Nanobody mutations against a TetR/AcrR family regulator

The target is a TetR/AcrR family transcriptional regulator from Spirochaetaceae.

Target sequence: MPKIIDHDKRKQEILKRAFVIFAQKGYQDTNLSYIADRCGISRPTLYLYFKDKEEIFYYAVKQMTEGMFRDYKDLFTDDGQSEMIKLKFICRDIIEKCYRKRDFFSCLADFLFQMKRQGKDYSRDIEKRTVGLIYLFSKLIRQGIQKGEFRKVPAKETAYQLFSLIEAFAFQIAMIEKFEPEGAVEVTISYLDSLSVACV

Starting nanobody, numbered sequentially along the chain: QVQLVESGGGLVQAGGSLRLSCTASGRSLDIIGNAWFRQAPGKEREFLATVYVASGSTYYMDSVKGRFTISRDKGKNTVYLQMDSLKPEDTAVYYCTALIREGTVKSYWGQGTQVTVSS

All structures here are computed, and each binding outcome is a prediction drawn from their interfaces, not a measurement.

We begin with L to V at position 99, in the nanobody's CDR3, where leucine rests against the target's L75 and Q81. This variant is expected to reduce affinity sharply, so we keep the parent sequence. The model finds no reliable way to dock it. Valine is shorter and branches closer to the backbone, so it may not fill the space that leucine does.

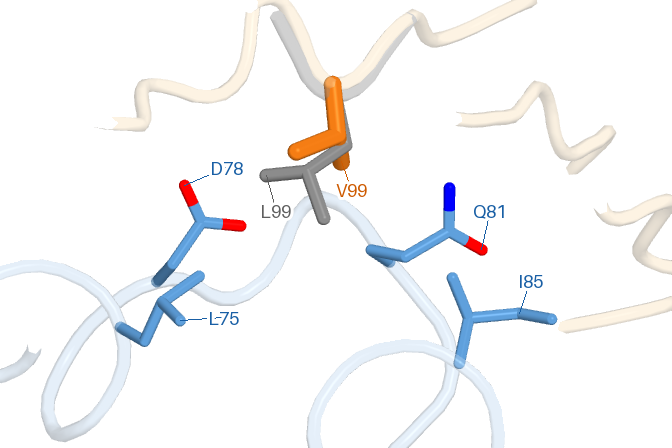
L to V at position 99, overlaid on the parent's pose, with the old side chain gray, the new one orange and target L75, D78, Q81 and I85 blue. The close-ups each come from a single predicted structure, whose polar contacts are dashed; only those that persist from model to model count as bonds in the text.

Next is T to R at position 50, in CDR2. The threonine hydrogen-bonds to target Q81 and lies against S82 and I85. The predicted loss of affinity is large, and the mutation is dropped. No trustworthy complex emerges, probably because a long, charged arginine cannot fit where threonine sits so snugly.

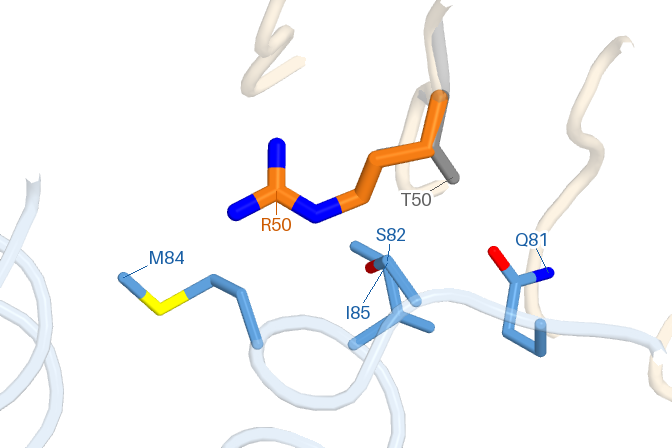
T to R at position 50, overlaid on the parent's pose, with target Q81, S82, M84 and I85.

Also in CDR2, we have S to Q at position 57, where serine only grazes the target's K88. This mutation is expected to enhance affinity, and it joins the parent sequence. Glutamine brushes target V200 as well as K88, but such faint contacts do not really explain the gain.

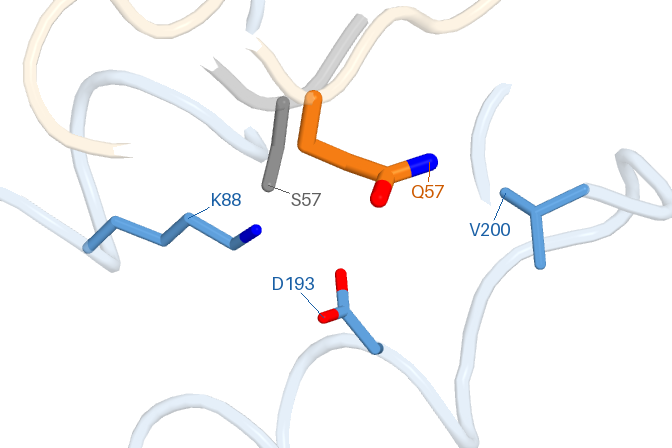
S to Q at position 57, with target K88, D193 and V200.

Now consider Y to D at position 52, in the same loop. The tyrosine leans on target I85 and K88 and hydrogen-bonds to R92. Predicted affinity rises, and we carry the aspartate forward. It keeps the contact with I85 and forms a salt bridge with R92, while the nanobody's A54 settles against that arginine. This stretch of target helix is positively charged, so a carboxylate probably suits it better than a neutral ring.

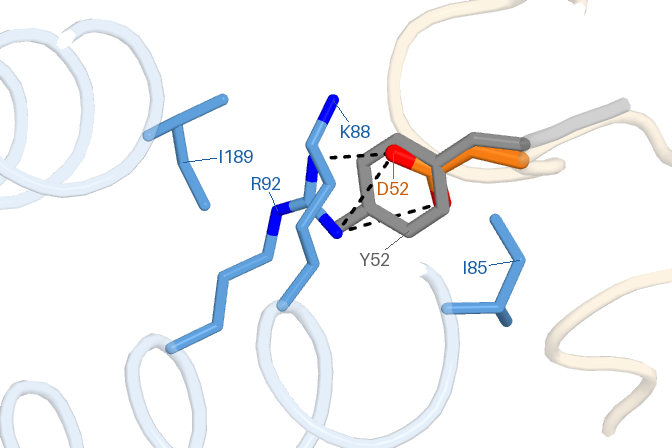
Y to D at position 52, with target I85, K88, R92 and I189.

In CDR3, take T to G at position 97. The threonine sits against target G80 and hydrogen-bonds to its backbone. We expect essentially no change in affinity, and the parent sequence stays. Glycine just skims target Q81, and the surrounding contacts rearrange: the nanobody's G33 and T50 lose their hydrogen bonds to Q81, while the backbone of its A98 gains one. These and other shifts may roughly cancel.

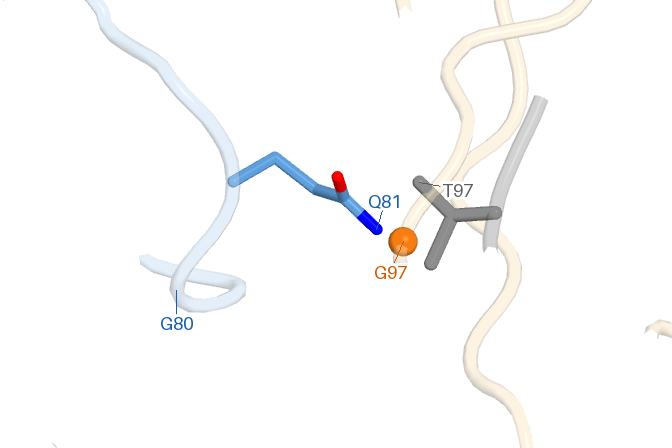
T to G at position 97, with target G80 and Q81.

Further along the loop comes R to K at position 101. Arginine forms salt bridges with target D71 and D93 and touches F89, though it also lies near the target's positive K97. Affinity is predicted to hold steady, so arginine remains. Lysine keeps D93 and F89 while leaving both D71 and K97 behind, perhaps giving up an attraction and a repulsion together.

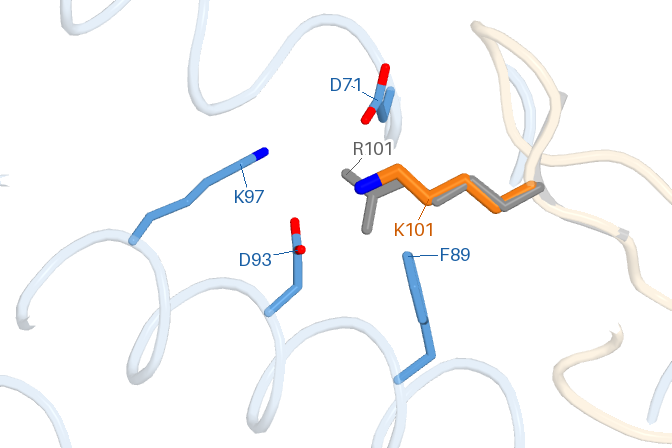
R to K at position 101, with target D71, F89, D93 and K97.

Then there is T to S at position 104, a CDR3 residue that hydrogen-bonds to the target's D74. This variant is expected to leave affinity about the same and is not adopted. Serine makes the same bond, which suggests that threonine's methyl group adds little.

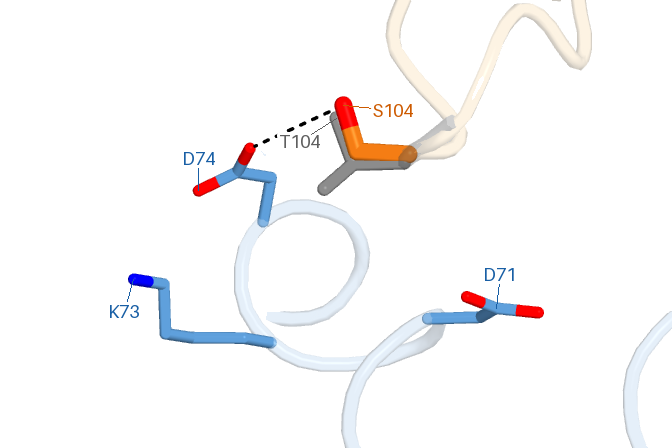
T to S at position 104, with target D71, K73 and D74.

We return to CDR2 for S to D at position 55, where serine makes only glancing contact with target R92. The change is expected to enhance affinity, giving us a new parent sequence. D55 forms salt bridges with both K88 and R92 on the target. The nanobody's D52 now pairs with K88 too, and its Y59 reaches target A198. The likely benefit is a cluster of complementary charges, with the aspartates sharing the same basic partners.

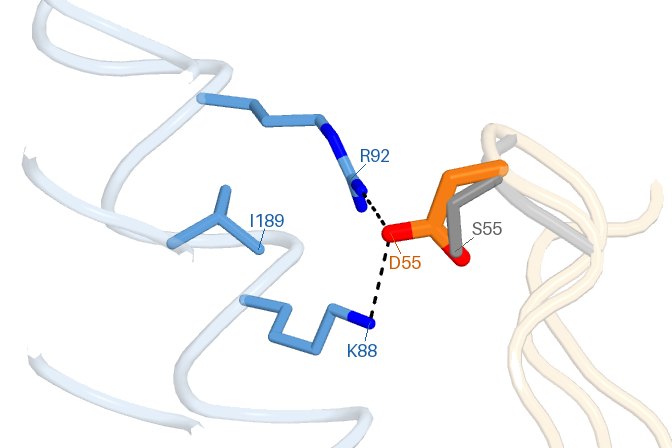
S to D at position 55, with target K88, R92 and I189.

In CDR1, we look at N to H at position 34. The asparagine scarcely reaches target Q81. The prediction shows no real difference in affinity, and we keep asparagine. Histidine is just as loosely engaged, so neither side chain seems to contribute much.

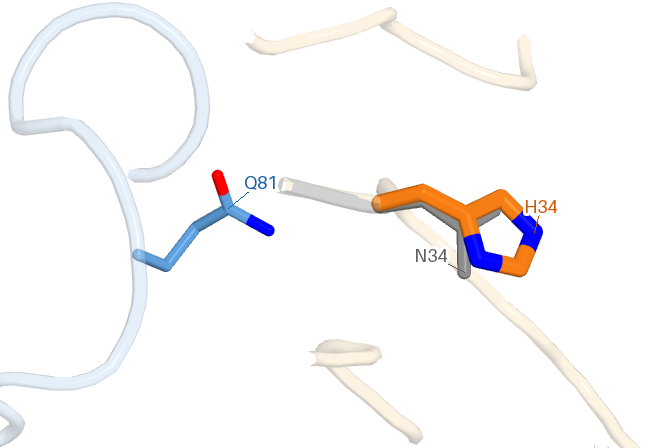
N to H at position 34, with target Q81.

Back in CDR3 is V to L at position 105, where valine nestles against the target's L75 and F89. Expected affinity stays level, as does the parent sequence. Leucine touches the same residues. This hydrophobic patch apparently accepts either side chain without rewarding the extra carbon.

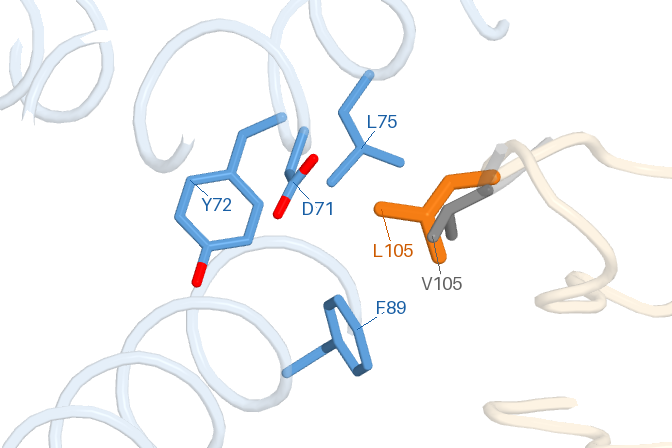
V to L at position 105, with target D71, Y72, L75 and F89.

Nearby we have S to L at position 107. Serine hydrogen-bonds to target D78 through both its backbone and its side chain, and also bonds to the backbone of G80. This mutation is expected to reduce affinity, so it is set aside. Leucine touches D78 and G80, but the hydrogen bonds are gone, and the nanobody's D52 loses its salt bridge to target K88. A nonpolar side chain seems a poor partner for this polar target loop.

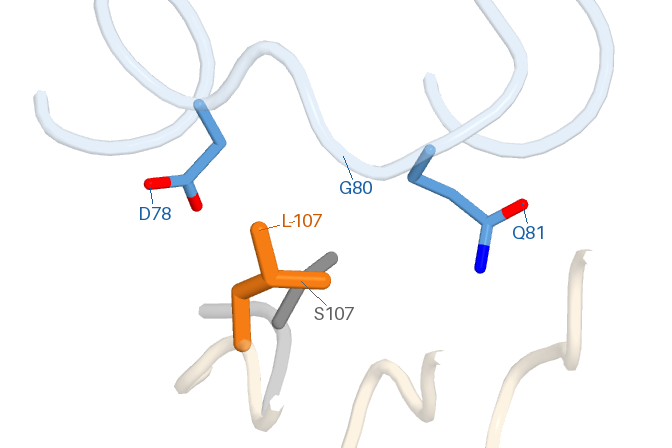
S to L at position 107, with target D78, G80 and Q81.

Our next variant is D to R at position 52. The aspartate touches target I85 and forms salt bridges with K88 and R92. Predicted affinity falls steeply, and aspartate stays. Arginine still contacts I85 and K88, but it puts a positive charge beside R92. The nanobody shifts, its D55 loses both salt bridges, and its A54 leaves R92. Charge repulsion probably disrupts the whole cluster.

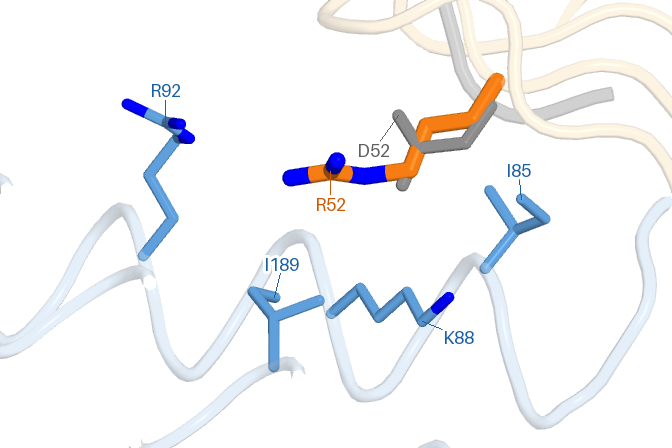
D to R at position 52, with target I85, K88, R92 and I189.

Now take T to Y at position 50, replacing the threonine that bonds to target Q81 and fits against S82 and I85. We expect this to reduce affinity greatly, and the parent sequence stands. Tyrosine retains only I85, and the nanobody docks differently, losing the bond from its G33 to target Q81. Together with the arginine variant, this suggests that position 50 has little room for bulk and may depend on its own bond to Q81.

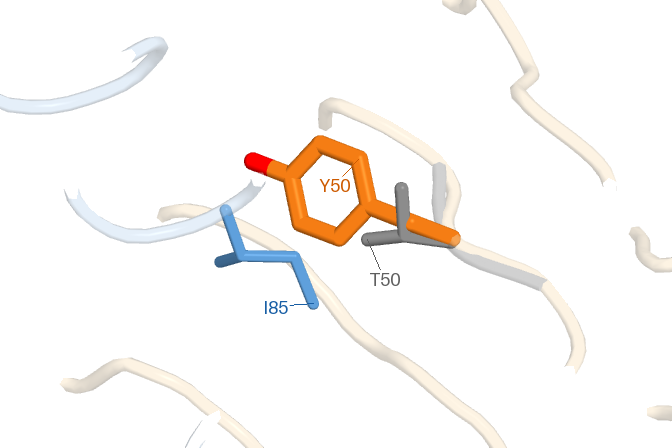
T to Y at position 50, with the parent nanobody overlaid on the new pose and target I85 drawn.

In CDR1 comes G to K at position 33, where the glycine backbone hydrogen-bonds to target Q81. A large drop in affinity is predicted, so glycine is retained. The variant cannot be placed on the target with any confidence. Having no side chain probably lets the backbone approach Q81 closely, and lysine would be in the way.

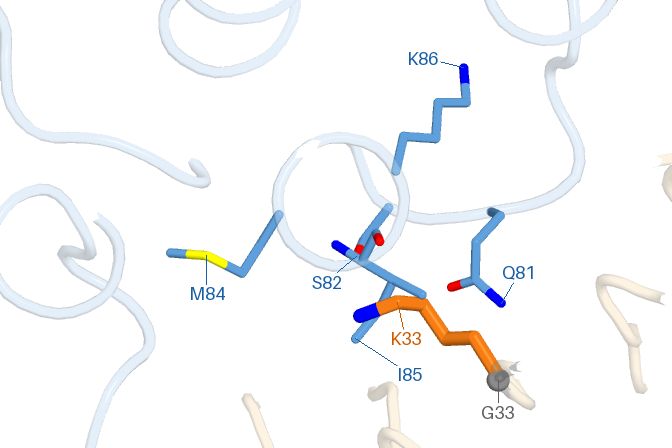
G to K at position 33, overlaid on the parent's pose, with target Q81, S82, M84, I85 and K86.

We turn to T to Y at position 97, the threonine that touches and hydrogen-bonds to target G80. This variant is expected to reduce affinity severely and is discarded. Its binding geometry is too uncertain to read contacts from. Since glycine is tolerated here, crowding by the ring is a likelier cause than loss of the threonine's bond.

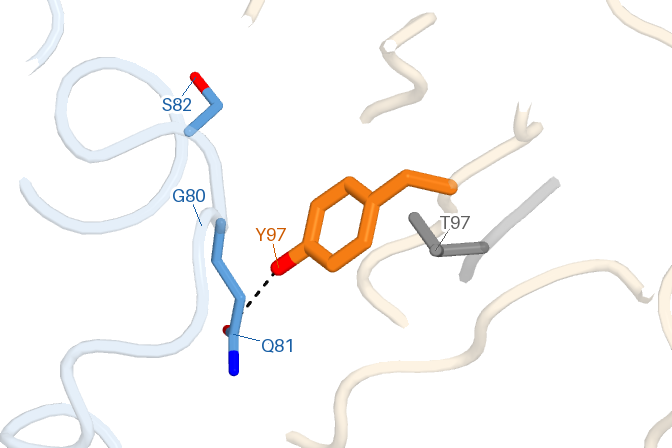
T to Y at position 97, with target G80, Q81 and S82.

Consider D to S at position 52, again replacing the salt-bridge partner of target K88 and R92. The model points to lower affinity, and we keep the parent sequence. Serine hardly reaches target I85 and K88. The nanobody's D55 also loses R92 and ends up near the target's negative D193. A small polar residue seems insufficient, with the charge at 52 perhaps helping to position its neighbor.

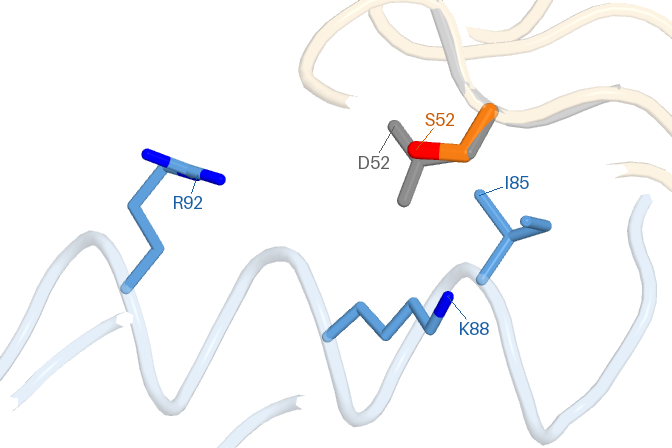
D to S at position 52, with target I85, K88 and R92.

Then we have Q to K at position 57, where glutamine lightly brushes target K88 and C199. Affinity is expected to be much the same, so glutamine stays. Lysine does form a salt bridge with target D193, but a new contact need not be a net gain. The cost of shedding water, or the nearby positive charge of target K88, may offset it.

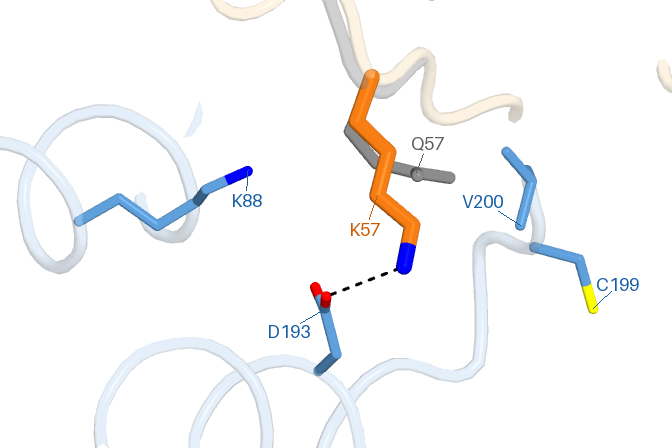
Q to K at position 57, with target K88, D193, C199 and V200.

Now comes D to Y at position 52, exchanging the aspartate that pairs with target K88 and R92 for the original tyrosine, this time alongside the nanobody's D55. The reversal is expected to reduce affinity and is not kept. Tyrosine again lies on target I85 and K88 and hydrogen-bonds to R92, but the nanobody's A54 and D55 both lose R92. Aspartate therefore comes out ahead of tyrosine in both backgrounds, probably because of its charge.

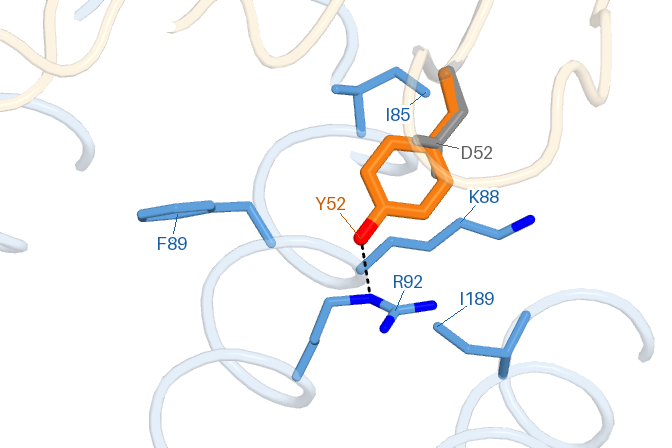
D to Y at position 52, with target I85, K88, F89, R92 and I189.

The best design overall carries three CDR2 mutations: Y to D at position 52, S to D at position 55 and S to Q at position 57. Its interface is modelled with confidence, and it is expected to enhance affinity greatly over the starting nanobody.

Final sequence: QVQLVESGGGLVQAGGSLRLSCTASGRSLDIIGNAWFRQAPGKEREFLATVDVADGQTYYMDSVKGRFTISRDKGKNTVYLQMDSLKPEDTAVYYCTALIREGTVKSYWGQGTQVTVSS

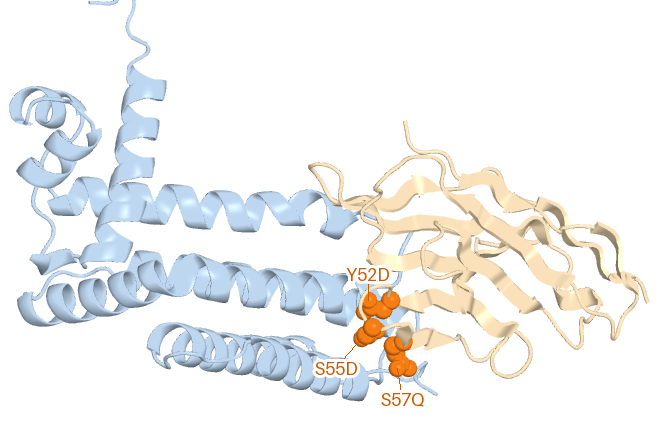
The final complex, with the target pale blue, the nanobody pale orange and the side chains that differ from the start as orange spheres.

So what does this target want? The predictions favor negative charge facing its K88 and R92, supplied by aspartates at nanobody positions 52 and 55. Neutral replacements at 52 fare worse, and arginine far worse. At 57, glutamine is preferred to serine, with lysine about as good.

Around the target's loop from D78 to S82, the predictions favor a close fit with small residues: glycine at nanobody position 33, threonine at 50, threonine or glycine at 97, and hydrogen-bonding serine at 107. Avoid bulky side chains at the first three and leucine at the last.

For the target's hydrophobic L75 and F89, the models support leucine rather than valine at nanobody position 99, and either one at 105. A positive residue at 101 pairs with target D93, and a hydroxyl at 104 bonds to target D74. The nanobody's Y59 also makes broad contact, from target M84 and I85 across to A198, though no variant tests its importance. The predictions favor preserving this fit while matching the charge of the target's basic patch.